User: The target is a LytR/AlgR family response regulator from Bacteroidales, possibly just one domain of it. Where does this starting nanobody sit on it?

Target: MKWFELLQQPQEEIESIFVKSDYKLIQVELKNILYIEGLKDYIKIYEENSPKPILSLMSMKSIEELLPASRFIRVHRSYIVQKDKIRIIDRGRIVFGKNYIPVSDSYKQIFQDFLNKRS

Starting nanobody: QVQLQESGGGLVQAGGSLRLSCAASGRTGILKEMGWFRQAPGKEREFVAAITRRGIMSYDADSVKGRFAISRDNAKNTVYLQMNSLKPEDTAVYYCAAAEKVGLYFTESDADYWGQGTQVTVSS

Folding the sequences together gives this model.
């Protein structure tokens, strides 16, 4: 039983999610998320206009299940990006300021399909 | 069924700027990505920059690194390449290219339509 998911708004209509960070449950607004990076047992949630990511003890699979697939796309075993925040691709990498997000071989077709469907 | 017309090339001194334009005509509604390649004498044609209909931009960072900016006017079916801080090694024929599909990379083989090219010469 996915109790936590039942407490969330429907995925396609949610404006925020709750993640556990530093022993607290914090609200993260989806509109502010640029991308999510996986790091061993933790994820880092990178937000627009914030220099520090939010760290949470959870898997990439778990956060992927919380996020609406209409707005977020996995591009690497270690990266999920928000579709509407993608503006620059540099030699196959998604650019957020000075950070470059790879699109790995196993995710390239999925990402290319996404790019073509938005046009 | 799609024609591409480049303009804006010419001779410029190193450190200068040029703005290239590429106007698409014909059956332009099938185009999802447009961009620029360049070919210097004796070299292979190389990717410079591209932009999707929705404005996602692609660049080859090694060759242009922050000096060039691509943009698009969808109402005019025209893409622009703003080239700043030009160097002699930017001297090439610049080709507009367009594709019916978007890829992670905009390769020569993915381009369905090509312009005739416009010469850019950067003097030292």
């Amino acid at each position: 039983m996915k109790w936590f998911e039942l407490l969330q708004q429907p995925q396609e209509e949610i404006e925020s999610i709750f993640v556990k960070s530093d022993y607290k449950l914090i609200q993260v607004e989806l509109k502010n998320i640029l991308y999510i990076e996986g790091l061993k047992d933790y994820i880092k949630i990178y937000e627009e206009n914030s220099p520090k990511p939010i760290l949470s003890l959870m898997s990439m699979k778990s956060i992927e299940e919380l996020l609406p697939a209409s707005r977020f796309i996995r591009v690497h075993r270690s990266y999920i990006v928000q579709k509407d925040k993608i503006r620059i691709i540099d030699r196959g990498r998604i650019v957020f300021g000075k950070n470059y997000i790879p699109v790995s071989d196993s995710y390239k077709q999925i990402f290319q399909d996404f790019l073509n469907k938005r046009s | 069924q799609v024609q591409l017309q480049e303009s804006g090339g010419g001779l410029v001194q190193a450190g200068g700027s040029l703005r290239l334009s590429c106007a698409a005509s014909g059956r332009t509604g099938i185009l999802k990505e447009m961009g620029w390649f360049r070919q210097a004498p004796g070299k292979e044609r190389e990717f410079v920059a591209a932009i999707t209909r929705r404005g996602i931009m692609s660049y080859d960072a090694d060759s242009v690194k922050g000096r060039f900016a691509i943009s698009r006017d969808n109402a005019k079916n025209t893409v622009y390449l703003q080239m700043n801080s030009l160097k002699p090694e930017d001297t090439a024929v610049y080709y507009c290219a367009a594709a019916e599909k978007v890829g992670l990379y905009f390769t020569e083989s993915d381009a369905d339509y090509w312009g005739q090219g416009t010469q850019v010469t950067v003097s030292s």

Reply: The site spans the target's strand and loops from I86 to G92, nearby Y100 and V103, and the largely helical stretch from K108 to S119. Numbering runs sequentially along each chain, with no antibody scheme. All structures here are computed, and every gain, loss or tie is an estimate rather than a measurement. Each round is compared with the parent sequence, the best design so far.

User: The first swap is M57E, in the binder's CDR2. M57 packs on target I88 and forms backbone hydrogen bonds with R87 and I89. What happens?

Reply: The variant is expected to be a much weaker binder, with no reliable placement on the target. A charged carboxylate probably fits poorly against hydrophobic I88.

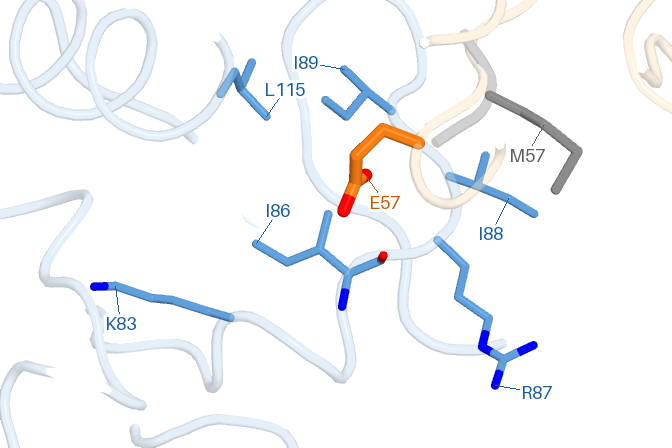
M57E overlaid on the parent's pose near target R87, I88 and I89, with the old side chain gray, the new one orange and target residues blue. Only one of the repeated predictions is pictured each time, with dashes for its possible hydrogen bonds; the discussion ignores those that don't recur across predictions.

User: What about M57S, at that same contact with I88?

Reply: Again the prediction is a much weaker binder without a dependable pose. Serine can make the same backbone bonds in principle, but its small polar side chain likely offers I88 little.

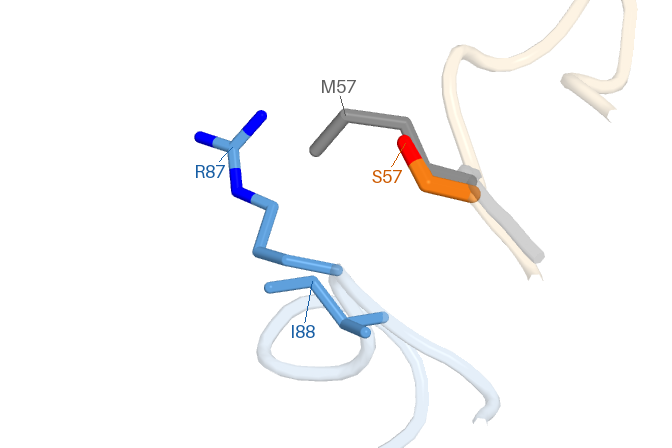
M57S beside target R87 and I88.

User: Binder R54, in CDR2, lies against target R118, positive charge beside positive charge. What does R54K do?

Reply: Predicted binding is about the same, so R54 stays. Lysine still packs on R118. The close approach of like charges disappears, with no evident benefit.

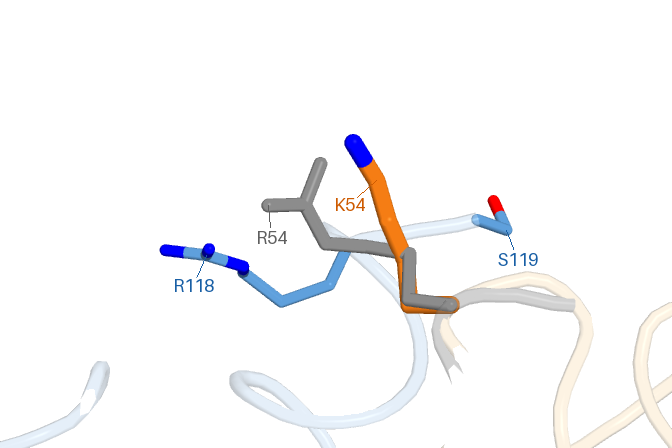
R54K with target R118 and S119.

User: In CDR3, V102 packs on target L115 and hydrogen-bonds through its backbone to N116. How does V102H fare?

Reply: It is expected to be a far weaker binder, and its position on the target becomes uncertain. A larger, polar ring may not fit where compact valine meets the helix.

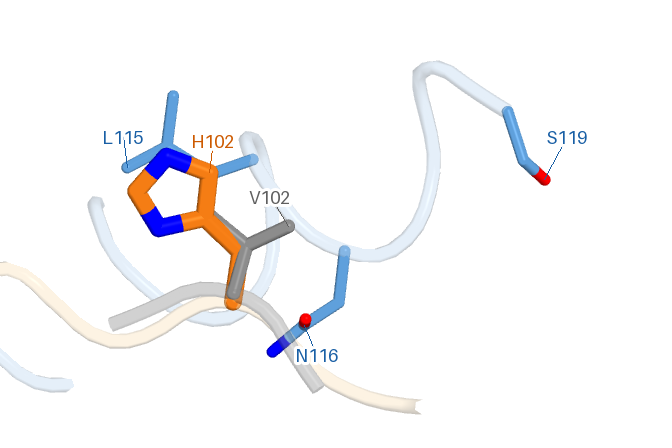
V102H near target L115, N116 and S119.

User: CDR3's L104 touches target G92, V103, K108, F111 and Q112, with a backbone hydrogen bond to Q112 as well. And L104G?

Reply: That gives a weaker predicted binder. Glycine only grazes target I89 and L115. Binder V102 gains packing on N116, while binder I56 loses I86. Removing leucine probably leaves a largely hydrophobic pocket empty.

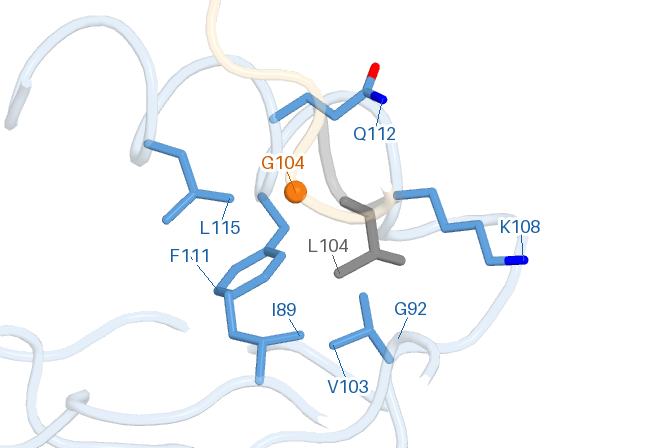
L104G among target G92, V103, F111 and Q112.

User: Next is K32T+L104Y. Besides leucine's pocket, this involves CDR1, where K32 hydrogen-bonds to the backbone of target N116 and rests on S119.

Reply: A much weaker binder is expected, with no trustworthy pose. Tyrosine may crowd the pocket, or threonine may fall short of N116, but the pair cannot be separated.

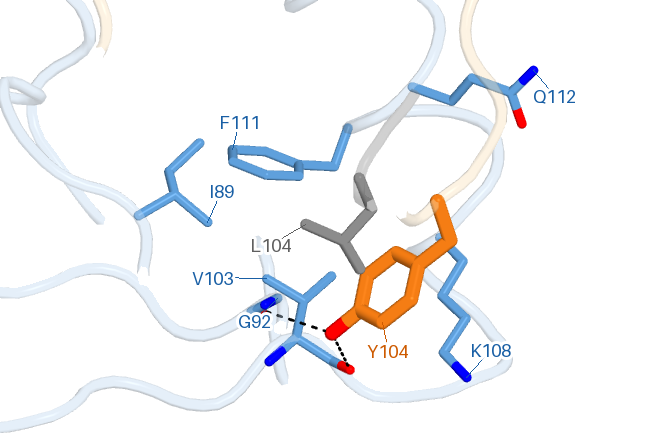
L104Y among target G92, V103, K108 and F111.

User: I56, in CDR2, packs against target I86 and I89. What comes of I56L?

Reply: The variant is expected to be a much weaker binder and cannot be placed reliably. Leucine matches isoleucine in size and hydrophobicity but branches farther from the backbone, which suggests that shape matters here.

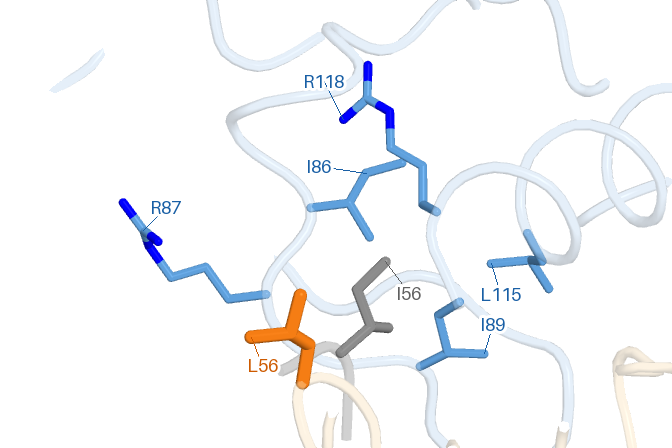
I56L next to target I86 and I89.

User: How about S58I+L104M? CDR2's S58 just brushes target I89, and L104 occupies the pocket by V103 and F111.

Reply: This pair is expected to be a stronger binder and becomes the parent sequence. I58 still only brushes I89. M104 packs on target G92, V103 and F111 and keeps the backbone bond to Q112, though packing on K108 and Q112 goes. Flexible methionine may settle more comfortably, or isoleucine may favor an extended CDR2 backbone, but neither swap can be credited alone.

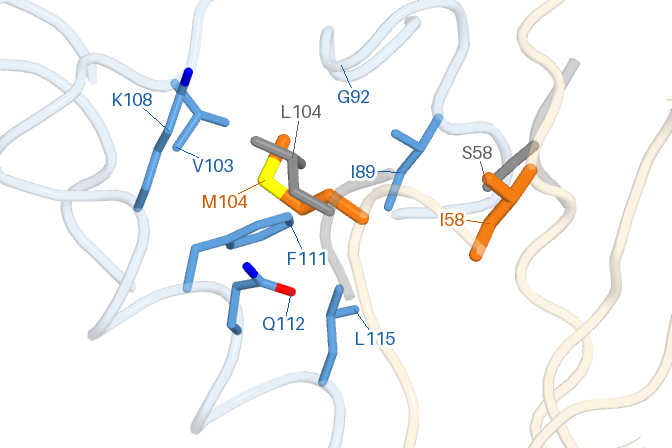
S58I+L104M with target I89, G92, V103 and F111.

User: The binder's G103, in CDR3, makes only glancing contact with target Q112 and L115. What does G103Y bring?

Reply: A stronger binder is predicted, so the parent sequence now carries S58I+G103Y+L104M. Tyrosine merely grazes Q112, so contacts do not explain the gain. Replacing glycine might restrict the loop's flexibility.

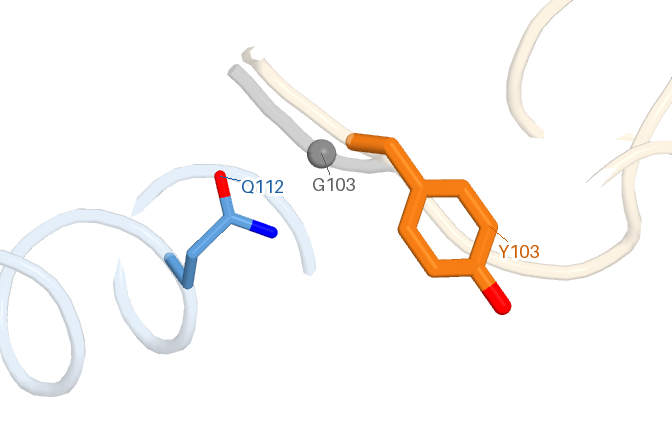
G103Y beside target Q112.

User: Back at binder I56, which lies against target I86 and I89, what about I56G?

Reply: Expect a far weaker binder, lacking any convincing pose. Glycine has no side chain to cover those isoleucines, which fits the idea that they need a closely matched partner.

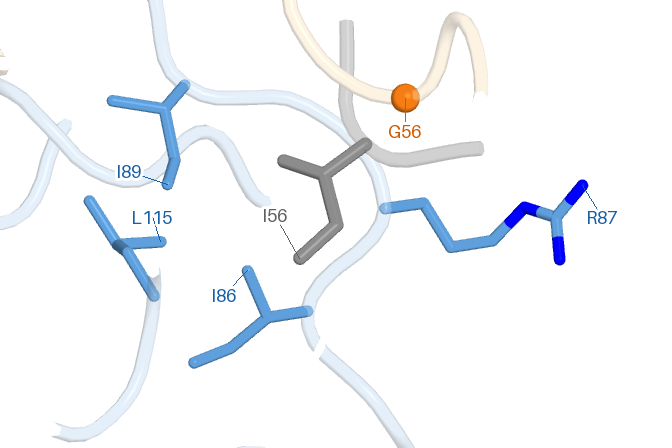
I56G near target I86, I89 and L115.

User: Binder V102 now has backbone hydrogen bonds to target Q112 and N116, and still packs on L115. And V102T?

Reply: It comes out as a weaker predicted binder. Threonine keeps those contacts and adds a hydrogen bond to S119, but binder R54 loses one to the backbone of R118. As with histidine, polarity beside L115 may be the cost, so an extra hydrogen bond need not help.

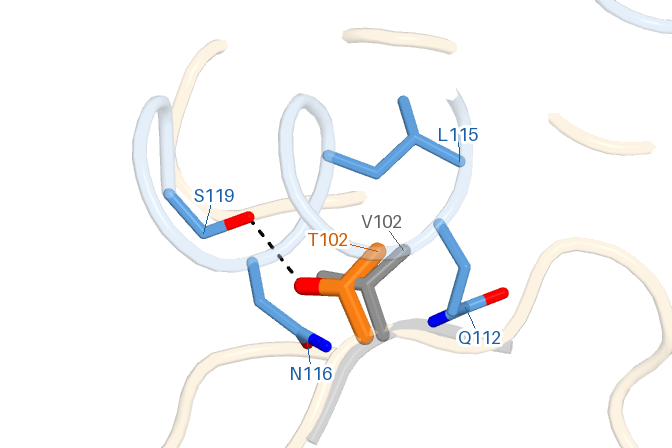
V102T with target Q112, L115, N116 and S119.

User: Consider Y59M+Y105K. CDR2's Y59 packs on target I88 and pairs its backbone with I89 and R91, while CDR3's Y105 rests on G92.

Reply: Together they are expected to make a weaker binder. M59 retains tyrosine's contacts, K105 touches target R91 and G92, and binder R53 and I58 gain packing on S119 and I89, respectively. The added contacts do not account for a loss. Lysine near positive R91 could contribute, as could losing either ring.

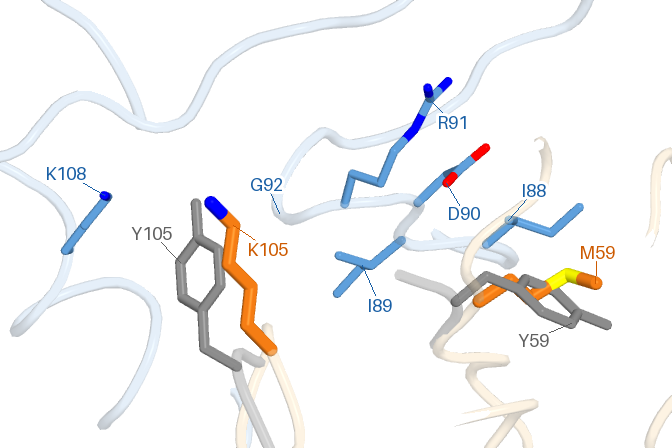
Y59M+Y105K along target I88, I89, R91 and G92.

User: What of G55D+I56F in CDR2? G55 skims target R87, and I56 meets I86 and I89.

Reply: The expectation is a much weaker binder with an unresolved pose. A bulky ring would plausibly disturb the fit at position 56, though aspartate may share the blame.

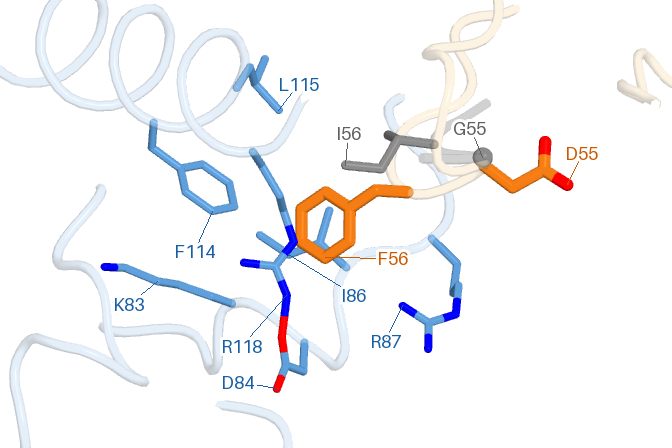
G55D+I56F overlaid on the parent's pose near target I86, R87 and L115.

User: Binder M57 still packs on target I88 and bonds to the backbone of R87 and I89. How does M57G do?

Reply: This one is expected to be a weaker binder. The backbone bonds survive, but the I88 packing goes, binder R54 stops packing on R118, and M104 loses target V103. Methionine's side chain seems to steady the wider interface. Why glycine keeps a pose when serine does not is unclear, and their parent sequences differ.

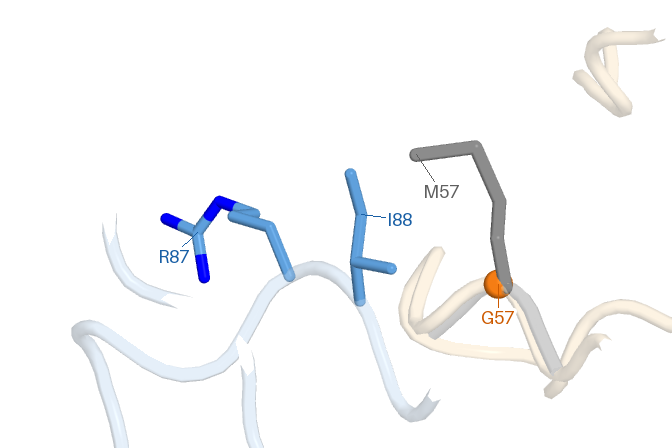
M57G beside target R87 and I88.

User: And I58Y+Y59M? Binder I58 lightly touches target I89, while Y59 has its I88 packing and backbone bonds to I89 and R91.

Reply: The prediction is a weaker binder. Y58 packs on I89, M104 gains K108, and binder K65 is no longer close to the like charge of R91. However, M59 keeps only the I89 backbone bond, and I56 loses I86. The pair may disturb how CDR2 lies along the strand. Both variants containing Y59M lose ground, but neither isolates it.

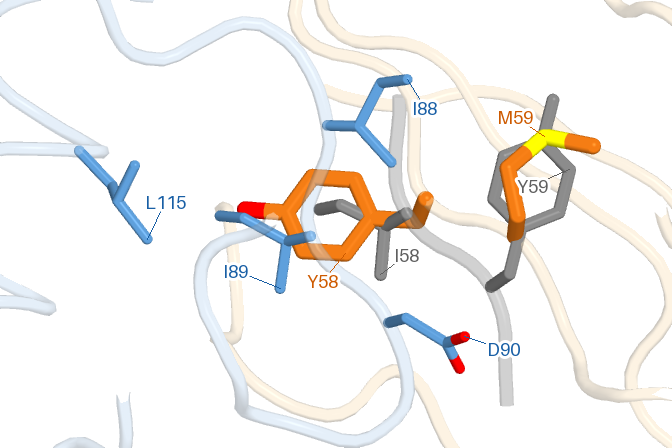
I58Y+Y59M along target I88, I89 and D90.

User: Binder G55 has only that faint contact with target R87. What happens with G55W?

Reply: It is expected to be a weaker binder. Tryptophan makes hardly more contact with R87, and neighboring R54 loses its hydrogen bond to the backbone of target R118. Glycine may permit a turn that other residues strain.

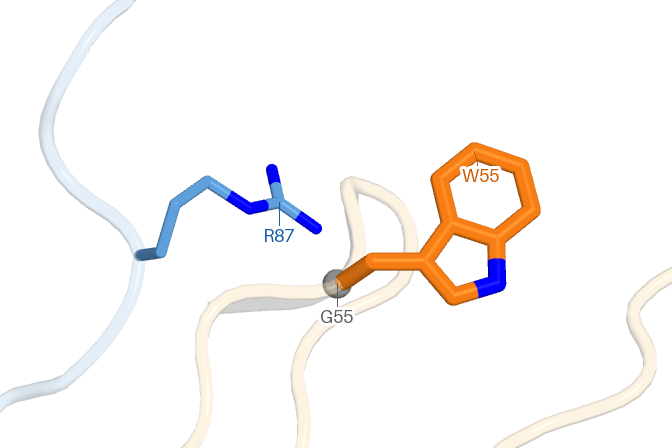
G55W next to target R87.

User: Take K32N+Y105F. Binder K32 reaches the backbone of target N116 and touches S119, and Y105 sits on G92.

Reply: Expected binding is essentially unchanged, so the parent sequence stands. N32 packs on target R118, and F105 on R91 and G92. Binder G29 gains a backbone hydrogen bond to R118, while R54 leaves R118 and bonds to the backbone of F114. This edge seems able to trade one set of contacts for another.

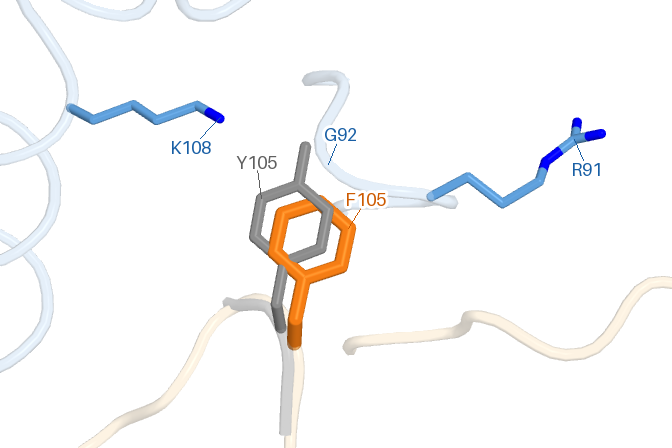
Y105F with target R91, G92 and K108.

User: What about M57G+Y105D, where binder M57 has its I88 packing and backbone bonds, and Y105 touches target G92?

Reply: A weaker binder is predicted. G57 keeps the backbone bonds but not the packing, and D105 leaves G92 and only grazes target K108. Binder I58 and M104 gain packing on I89 and L115, respectively. M57G alone already gives a predicted loss, so aspartate's effect is unclear beyond failing to rescue it.

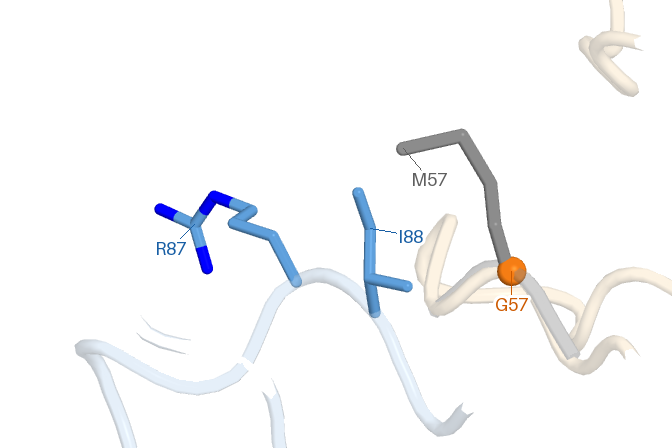
M57G near target R87 and I88.

User: Which design is best overall?

Reply: The one carrying S58I+G103Y+L104M. It is expected to be a much stronger binder than the start, and its interface is modelled with confidence.

Final nanobody: QVQLQESGGGLVQAGGSLRLSCAASGRTGILKEMGWFRQAPGKEREFVAAITRRGIMIYDADSVKGRFAISRDNAKNTVYLQMNSLKPEDTAVYYCAAAEKVYMYFTESDADYWGQGTQVTVSS

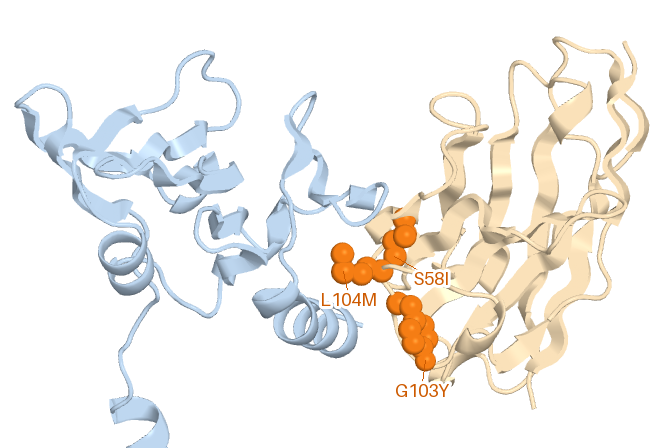
The whole final complex, with the target pale blue, the binder pale orange and the changed side chains as orange spheres.

User: So what does this target want from a binder?

Reply: The predictions favor two hydrophobic anchors supported by backbone hydrogen bonds. In CDR2, binder positions 57 and 59 pair with the target's backbone at R87, I89 and R91. Isoleucine at 56 covers I86 and I89, while methionine at 57 and tyrosine at 59 cover I88. In CDR3, they favor small, nonpolar valine at 102 against L115, and a flexible hydrophobic chain at 104 against target G92, V103 and F111. Methionine does best there, in combination with I58. Tyrosine is favored at binder position 103 despite little direct contact.

The edges look more forgiving, tolerating R54K and K32N+Y105F. The framework's D62 forms a salt bridge with target R91, though no swap tests it.

The predictions argue against reshaping I56, even to leucine, putting polar residues at 57 or 102, stripping the side chain from 57 or 104, and adding bulk at G55. Throughout, preserving the fit of the anchors appears to matter more than adding contacts.